# Fitting a nanobody to an ABATE domain-containing protein

Let's start with the surface our nanobody covers. On the target, an ABATE domain-containing protein from Pseudonocardia, it consists of two short stretches where helix meets loop, with exposed backbone available for hydrogen bonding.

Here is the target: MRYELGSGNVALDLAGTVSHRHAEDRHDRLPDPAALAAWTVRTGLVDQAPPADAAGLAATTELREAVYRLARATLEGRTGETGDRELVNRVAALPPVRIRLLGGGGLAREGDLTAVRATVAIAAIELLGGPDVARLKACGAHPCSRLYVDRSRRGDRRWCDMSGCGNRAKAAAYRRRKAAAETGRAVGA

And here is the starting binder: QVQLQESGGGLVQAGGSLRLSCAASGRTFSDAIMGWFRQAPGKEREFVATILPNAGRTYYTDSVKGRFTISRDNAKNTVYLQMNSLKPDDTAVYYCAAADGTEGWLTEESIYDYWGQGTQVTVSS

Computed backbone of the complex, before any changes:
Amino acid sequence: MRYELGSGNVALDLAGTVSHRHAEDRHDRLPDPAALAAWTVRTGLVDQAPPADAAGLAATTELREAVYRLARATLEGRTGETGDRELVNRVAALPPVRIRLLGGGGLAREGDLTAVRATVAIAAIELLGGPDVARLKACGAHPCSRLYVDRSRRGDRRWCDMSGCGNRAKAAAYRRRKAAAETGRAVGA
Amino acid sequence: QVQLQESGGGLVQAGGSLRLSCAASGRTFSDAIMGWFRQAPGKEREFVATILPNAGRTYYTDSVKGRFTISRDNAKNTVYLQMNSLKPDDTAVYYCAAADGTEGWLTEESIYDYWGQGTQVTVSS
Repeated sequence: MRYELGSGNVALDLAGTVSHRHAEDRHDRLPDPAALAAWTVRTGLVDQAPPADAAGLAATTELREAVYRLARATLEGRTGETGDRELVNRVAALPPVRIRLLGGGGLAREGDLTAVRATVAIAAIELLGGPDVARLKACGAHPCSRLYVDRSRRGDRRWCDMSGCGNRAKAAAYRRRKAAAETGRAVGA
Repeated sequence: QVQLQESGGGLVQAGGSLRLSCAASGRTFSDAIMGWFRQAPGKEREFVATILPNAGRTYYTDSVKGRFTISRDNAKNTVYLQMNSLKPDDTAVYYCAAADGTEGWLTEESIYDYWGQGTQVTVSS
């Protein structure tokens, strides 16, 4: 799994499973347990999809929202809610996804949804309590609500994904310039 | 028994620099939010800067951004405020403060449980 084009932290990837959180077209990409199971493989947390049920989904979305609120509090210059911090700490204390070095090289990742949540909570703590918290940003492209870690050399990244939100912002700017030029040409003719 | 002690204040000419220190004793503050506030004569105490545990993220009031830098050294249980390009309007008593996780805004005095006695900074024109 490469995180170069993602958020830079798997806890923020989980928070990013709700698109456009504050807009009319808000969309939860984890609507059911099957979607959650697929997500755990797509992110590289585990090699094979674990069993998933409604209770596992509810617990995972509860953690997701706590992580999002804690990250937002940091961005906004507020302390996080005690309940959210305690939830993340409790989940992080559970056994995480097990990793093994394979005899021929490479690694294996094995765990159930509880281990997935523990692994995500540990990643959240390492981000929010560690030095990378200085690089935590919100995407500058409306209506995107994604949070990301800016690991660019100059610390000046503005969008969660240059190939997505960055390109959309640049394309909109190009269309505005083209429309203005066409209006100007029509007037001058 | 818990004490925050500021030092490094004094008289400086406009354009000059000072470095304030706040040494903590009676407990470690490596897990605490640490900050600086200031009070000019006849004014209410105002937020200057705060730093999260583990020196990860800092916050500044607008009037000091780019001129002041907050930092911490957890091994010495100490927080610093480097003040550059000082102006007469920076004249104030500067207070060190610490918070243990009271919910609220980092700019509000009410979240800070521990306070130092203050150190005077005077910037002459």

Every structure and outcome here is a computed prediction, with no experiment behind it. Numbering runs sequentially along each chain, without antibody conventions.

The binder's CDR2 loop reaches both target stretches, Thr74 to Thr82 and Gly129 to Leu136, while CDR3 lies along the first. Each design mutates the best binder so far, which we call the baseline.

## Design 1

We begin with valine in place of Asn54, isoleucine in place of Gly56 and threonine in place of Tyr59. The originals hydrogen-bond to target backbone at Gly129, Ala134 and Thr74, respectively.

This variant loses much of its predicted affinity and has no reliable pose. Lost hydrogen bonds or crowding could be responsible.

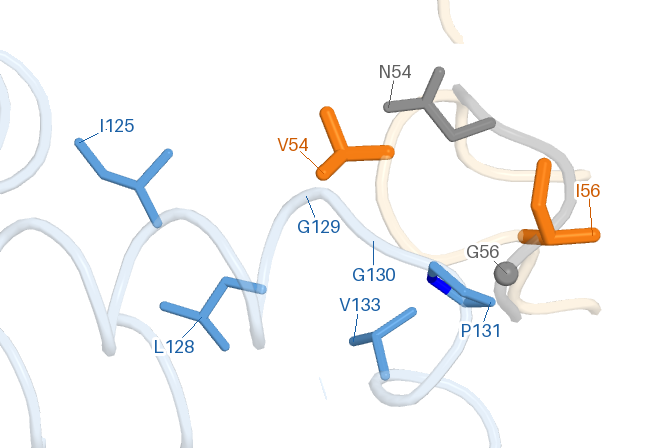
Binder Ile56 and Val54 are overlaid on the baseline pose near target Gly129 and Pro131, with old side chains gray, new ones orange and the target blue. Only one of the repeated predictions is pictured each time, with dashes for its possible hydrogen bonds; the text follows the consensus of the predictions, so the two can differ.

## Design 2

Next come alanine in place of Gly56 and glycine in place of both Asp100 and Thr102. Gly56 bonds to target Ala134, Thr102 grazes target Thr79, and Asp100 has no steady partner.

With these mutations, the binder is predicted to grip better, and it becomes the baseline. Ala56 only brushes target Ala134, losing the hydrogen bond, and the glycines add no contacts, so the gain is unexplained.

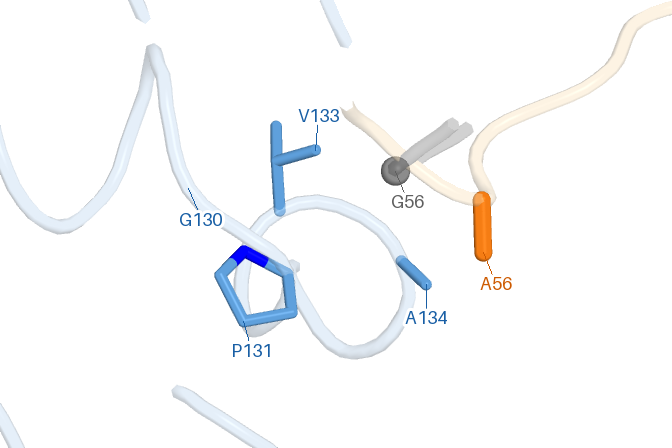
Alanine in place of Gly56 appears with target Pro131 and Ala134.

## Design 3

Now take tyrosine in place of Leu52, leucine in place of Arg57 and histidine in place of Glu103. Leu52 grazes target Thr74, Arg57 bonds to target backbone at Val133 and Leu136, and Glu103 bonds to target Thr82.

According to the prediction, the binder holds far worse, with no dependable placement. Leucine cannot supply arginine's hydrogen bonds, which may contribute.

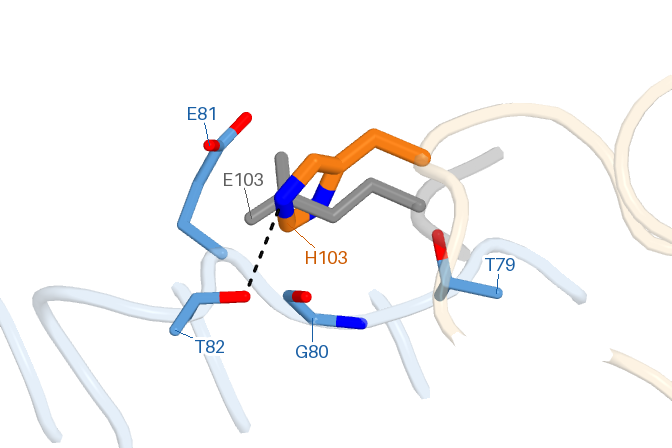
Histidine in place of Glu103 appears with target Glu81 and Thr82.

## Design 4

Here we have serine in place of Asn54, asparagine in place of Tyr59, aspartate in place of Glu103 and proline in place of Leu106. Asn54 now grazes target Gly129; the others bond to target Thr74, Thr82 and Gly77, respectively.

Once these are introduced, the modelled interaction weakens sharply and the pose becomes uncertain. Proline, lacking an amide hydrogen, may break the backbone pairing, and the shorter side chains may not reach.

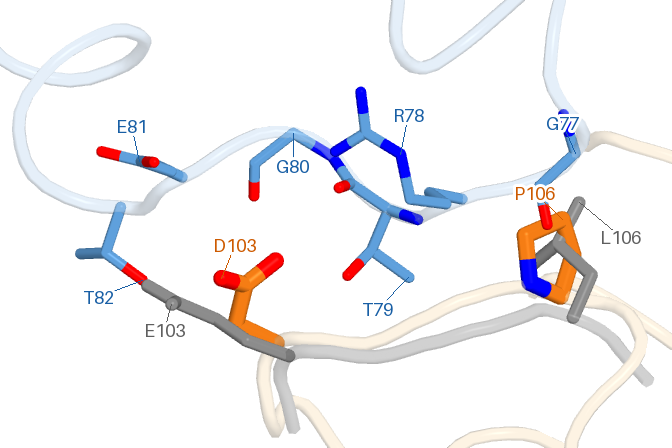
Binder Asp103 and Pro106 are overlaid on the baseline pose along target Gly77 to Thr82.

## Design 5

Consider histidine in place of Tyr59 and tryptophan in place of Gly104. The tyrosine bonds to target Thr74 and rests against target Gly77; the glycine's backbone bonds to target Thr79.

Predicted affinity falls steeply, and no clear pose emerges. Such a close backbone approach probably leaves little room for tryptophan, though histidine may also cost something.

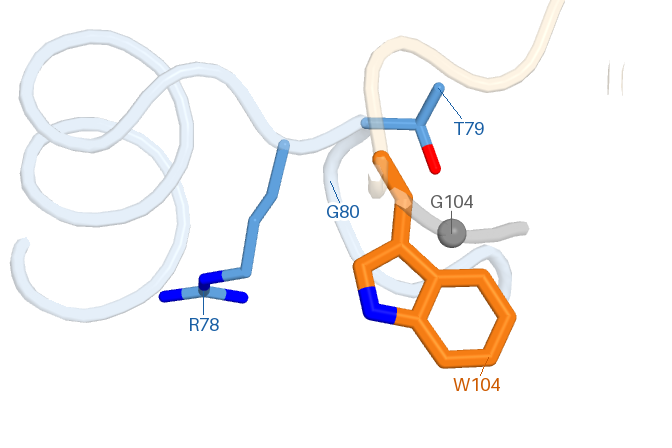
Tryptophan in place of Gly104 is overlaid on the baseline pose near target Thr79.

## Design 6

This design has phenylalanine in place of Arg57, threonine in place of Tyr59 and tryptophan in place of Gly104. Together, the originals bond to target Val133, Leu136, Thr74 and Thr79.

With these mutations, the expected grip is far worse. The binder's position is unresolved, plausibly because bonds to both stretches suffer together.

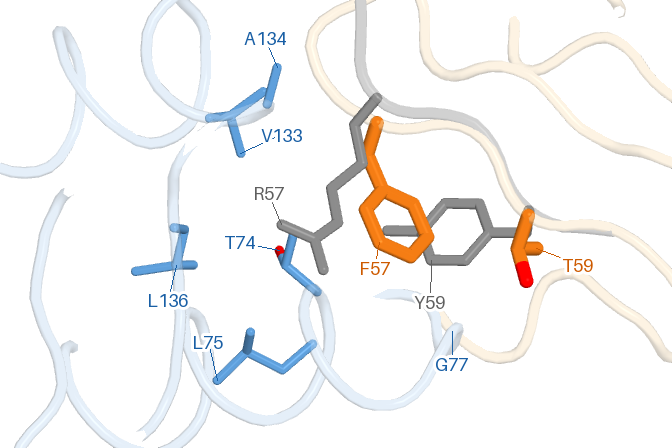
Binder Phe57 and Thr59 are overlaid on the baseline pose near target Thr74 and Val133.

## Design 7

What about isoleucine in place of Leu52, threonine in place of Ala55 and serine in place of Gly104? Leu52 skims target Thr74, Ala55 has no steady contact, and Gly104 pairs with target Thr79.

The prediction makes this binder far worse at holding on, with no trustworthy pose. Perhaps even serine is too large at position 104, but its effect is not isolated.

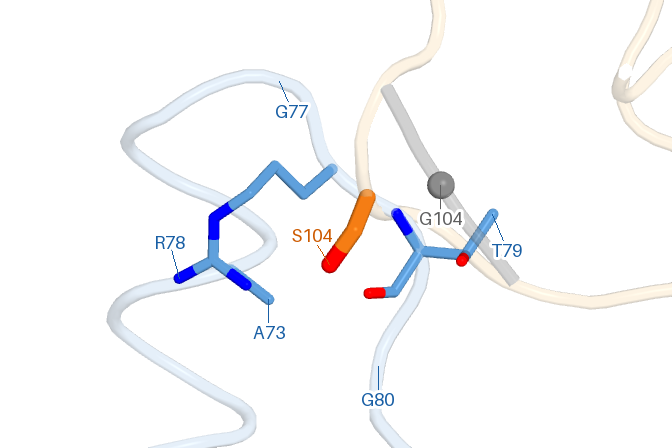
Serine in place of Gly104 is overlaid on the baseline pose near target Thr79.

## Design 8

Now we put arginine in place of Gly102, tyrosine in place of Glu103 and valine in place of Glu109. Gly102 grazes target Thr79, Glu103 lies against target Glu81 and bonds to target Thr82, and Glu109 has no regular partner.

Once these are in, the computed interaction weakens greatly. No pose is convincing, but losing glutamate's hydrogen bonds is a plausible cause.

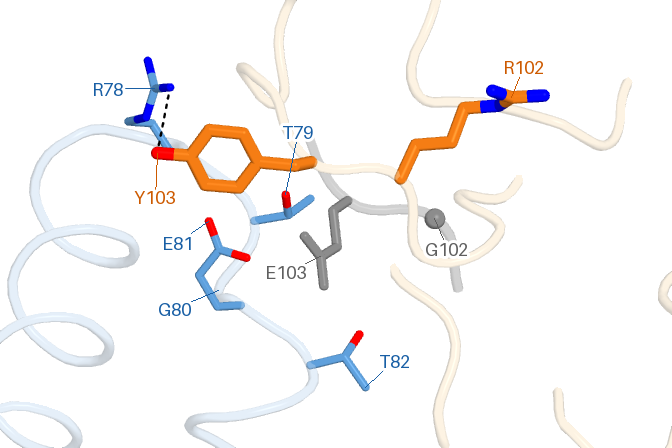
Binder Tyr103 and Arg102 appear with target Thr79, Glu81 and Thr82.

## Design 9

Next are phenylalanine in place of Arg57, tyrosine in place of Gly104, arginine in place of Trp105 and glycine in place of Leu106. Arg57 holds target Val133 and Leu136, while the other three line target Glu76 to Thr79.

This variant suffers a large loss of predicted affinity. With no settled pose and so many contacts disturbed, we cannot single out a cause.

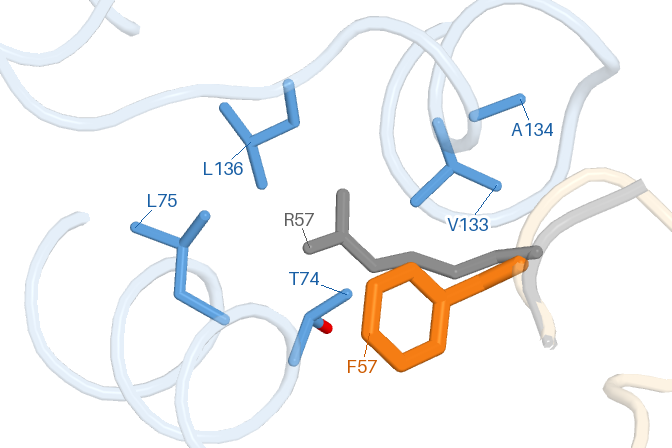
Phenylalanine in place of Arg57 is overlaid on the baseline pose near target Val133 and Leu136.

## Design 10

Take aspartate in place of Leu52, alanine in place of Arg57, tyrosine in place of Gly102 and lysine in place of Leu106. Leu52 and Gly102 touch the target lightly, Arg57 bonds to its backbone, and Leu106 covers target Gly77 and Arg78.

With these, the modelled binder grips far worse and cannot be placed reliably. Removing arginine's bonds and swapping hydrophobic residues for charged ones may both hurt.

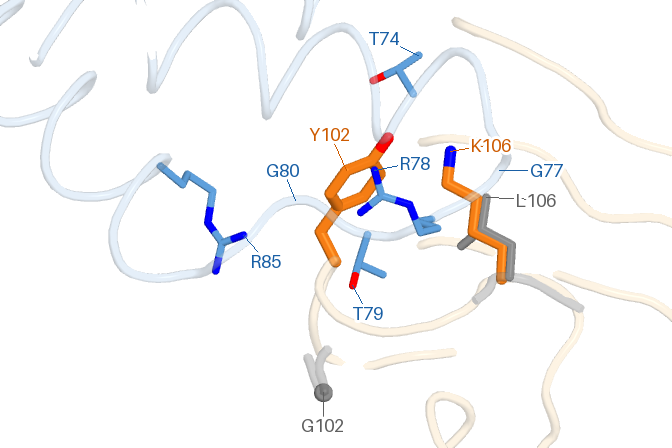
Binder Tyr102 and Lys106 are overlaid on the baseline pose near target Gly77 to Gly80.

## Design 11

Here are aspartate in place of Gly101, arginine in place of Trp105 and asparagine in place of Asp113. Only Trp105 makes steady contact, against target Glu76 and Arg78.

According to the prediction, the binder holds about as well as before, so the baseline stays. Asp101 grazes target Thr82, and Arg105 lies against target Arg78 despite their like charges. Arginine's flat end group may partly substitute for the ring.

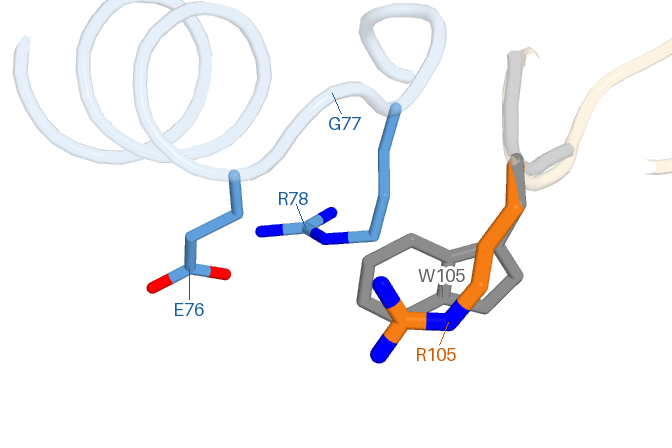
Arginine in place of Trp105 appears with target Glu76 and Arg78.

## Design 12

Now we try proline in place of Ala55, Gly104 and Ile111, with alanine in place of Gly102. Gly104 bonds to target Thr79, which Gly102 and Ile111 merely brush; Ala55 has no steady partner.

Once these are introduced, the predicted interaction weakens drastically, leaving the pose in doubt. Proline at 104 cannot donate a backbone hydrogen bond, and three prolines may distort the loops.

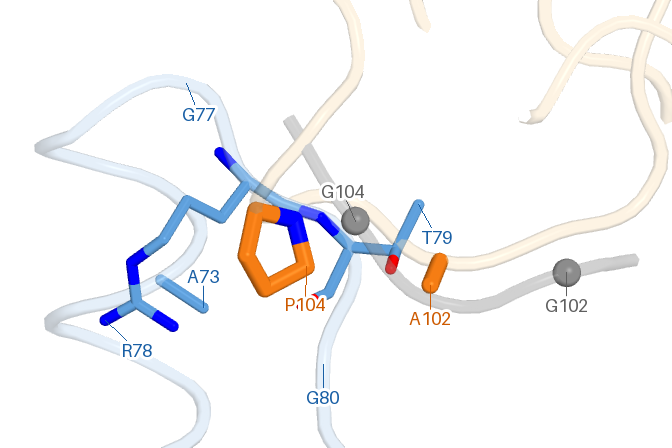
Binder Pro104 and Ala102 are overlaid on the baseline pose near target Thr79.

## Design 13

Consider leucine in place of Ala56 and tyrosine in place of Trp105. The alanine grazes target Ala134; the tryptophan spans target Glu76 and Arg78.

This variant loses predicted affinity. Leu56 meets target Gly130 and Pro131, while Tyr105 keeps only target Arg78. The smaller ring may cover too little, or leucine may fit awkwardly.

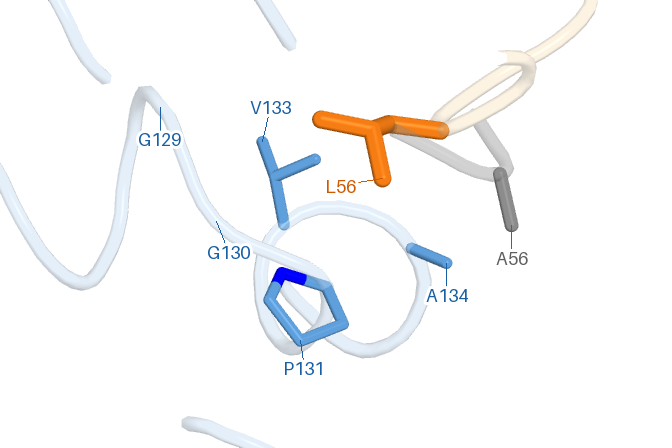
Leucine in place of Ala56 appears with target Gly130 and Pro131.

## Design 14

Next, alanine in place of Thr58 joins leucine in place of Ala99. Neither original steadily touches the target.

With this pair, the binder is predicted to grip better, and we carry both forward. Leu99 just reaches target Thr79, Ala58 gains no partner, and binder Glu103 stops resting against target Glu81. These contacts don't explain the gain; better loop support is one possibility.

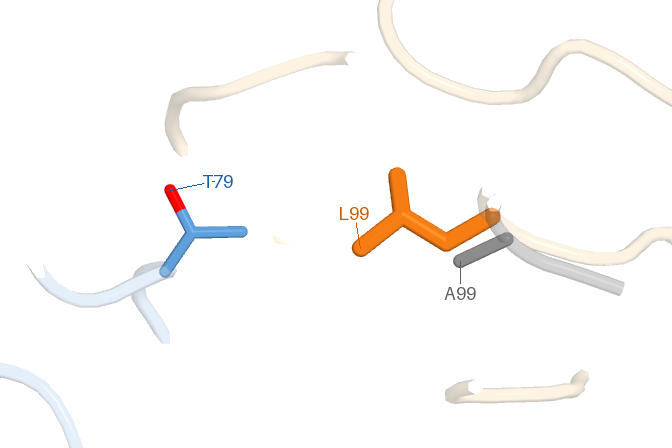
Leucine in place of Ala99 appears with target Thr79.

## Design 15

Now come glutamate in place of Arg57, tryptophan in place of Tyr59 and isoleucine in place of Leu106. The originals bond to target backbone: the first at Val133 and Leu136, the others at Thr74 and Gly77.

According to the prediction, the binder holds far worse, without a credible pose. Glutamate cannot donate hydrogen bonds to backbone carbonyls, which is probably part of the problem.

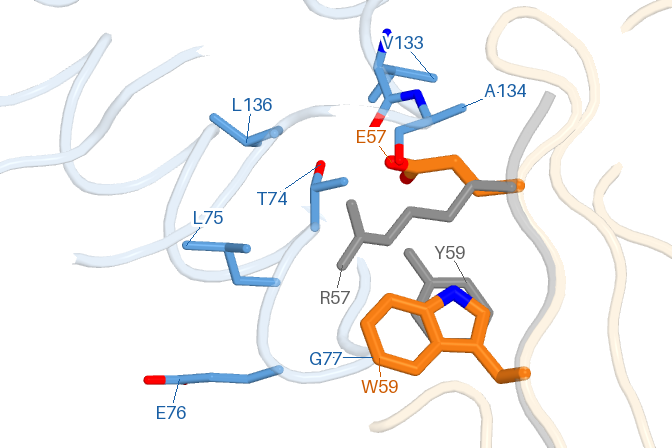
Binder Glu57 and Trp59 are overlaid on the baseline pose near target Thr74, Val133 and Leu136.

## Design 16

Here we put glycine in place of Ala55, aspartate in place of Gly101, serine in place of Thr107 and proline in place of Glu109. None of the originals has a steady target contact.

Once these are introduced, the modelled interaction strengthens, giving a new baseline. The replacements make no steady contact either, suggesting an indirect effect, perhaps on loop shape.

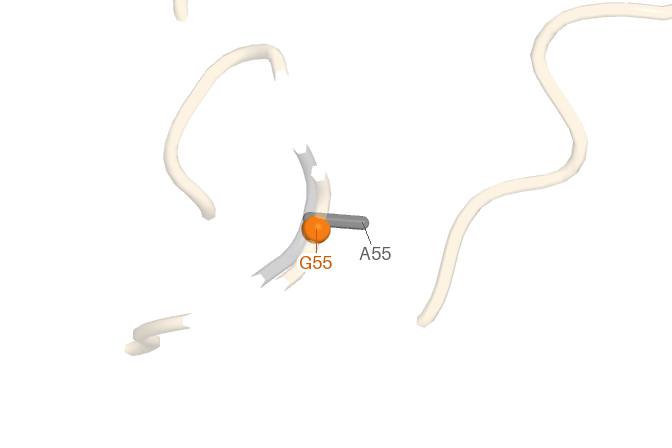
Glycine in place of Ala55 appears with no target residue close enough to draw.

## What this target wants

Design 16 is our best overall, predicted to bind far better than the start. It combines the mutations of designs 2, 14 and 16.

Here is its sequence: QVQLQESGGGLVQAGGSLRLSCAASGRTFSDAIMGWFRQAPGKEREFVATILPNGARAYYTDSVKGRFTISRDNAKNTVYLQMNSLKPDDTAVYYCAALGDGEGWLSEPSIYDYWGQGTQVTVSS

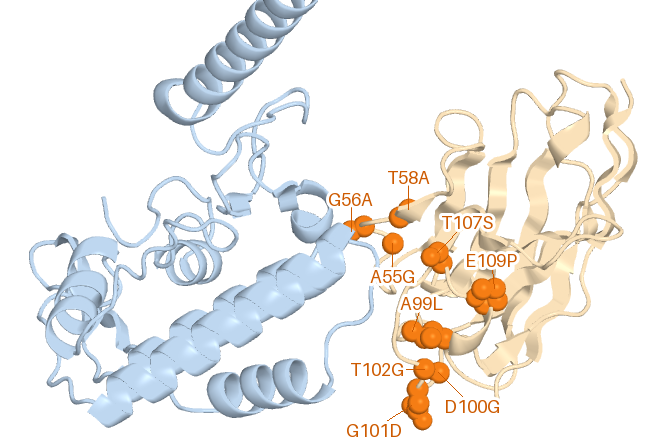
The final complex shows the target in pale blue and the binder in pale orange, with side chains changed from the start as orange spheres.

The predictions favor a binder that hydrogen-bonds to this target's backbone. In CDR2, that means Asn54's amide at target Gly129 and Gly130, Arg57's long donor side chain at target Val133 and Leu136, and Tyr59's hydroxyl-bearing ring at target Thr74. Hydrophobic Leu52 and small Ala56 rest against target Val133 and Pro131, respectively.

In CDR3, they favor an acceptor, Glu103, for target Thr82, glycine at 104 for pairing with target Thr79, and hydrophobic Leu106, whose backbone bonds to target Gly77. Trp105 offers a broad face to target Glu76 and Arg78, although arginine is tolerated there in one combination.

They disfavor disturbing this network: every design replacing binder Asn54, Arg57, Tyr59, Glu103, Gly104 or Leu106 fares far worse, though always with other mutations alongside. The predicted gains come from keeping those residues and varying the positions around them.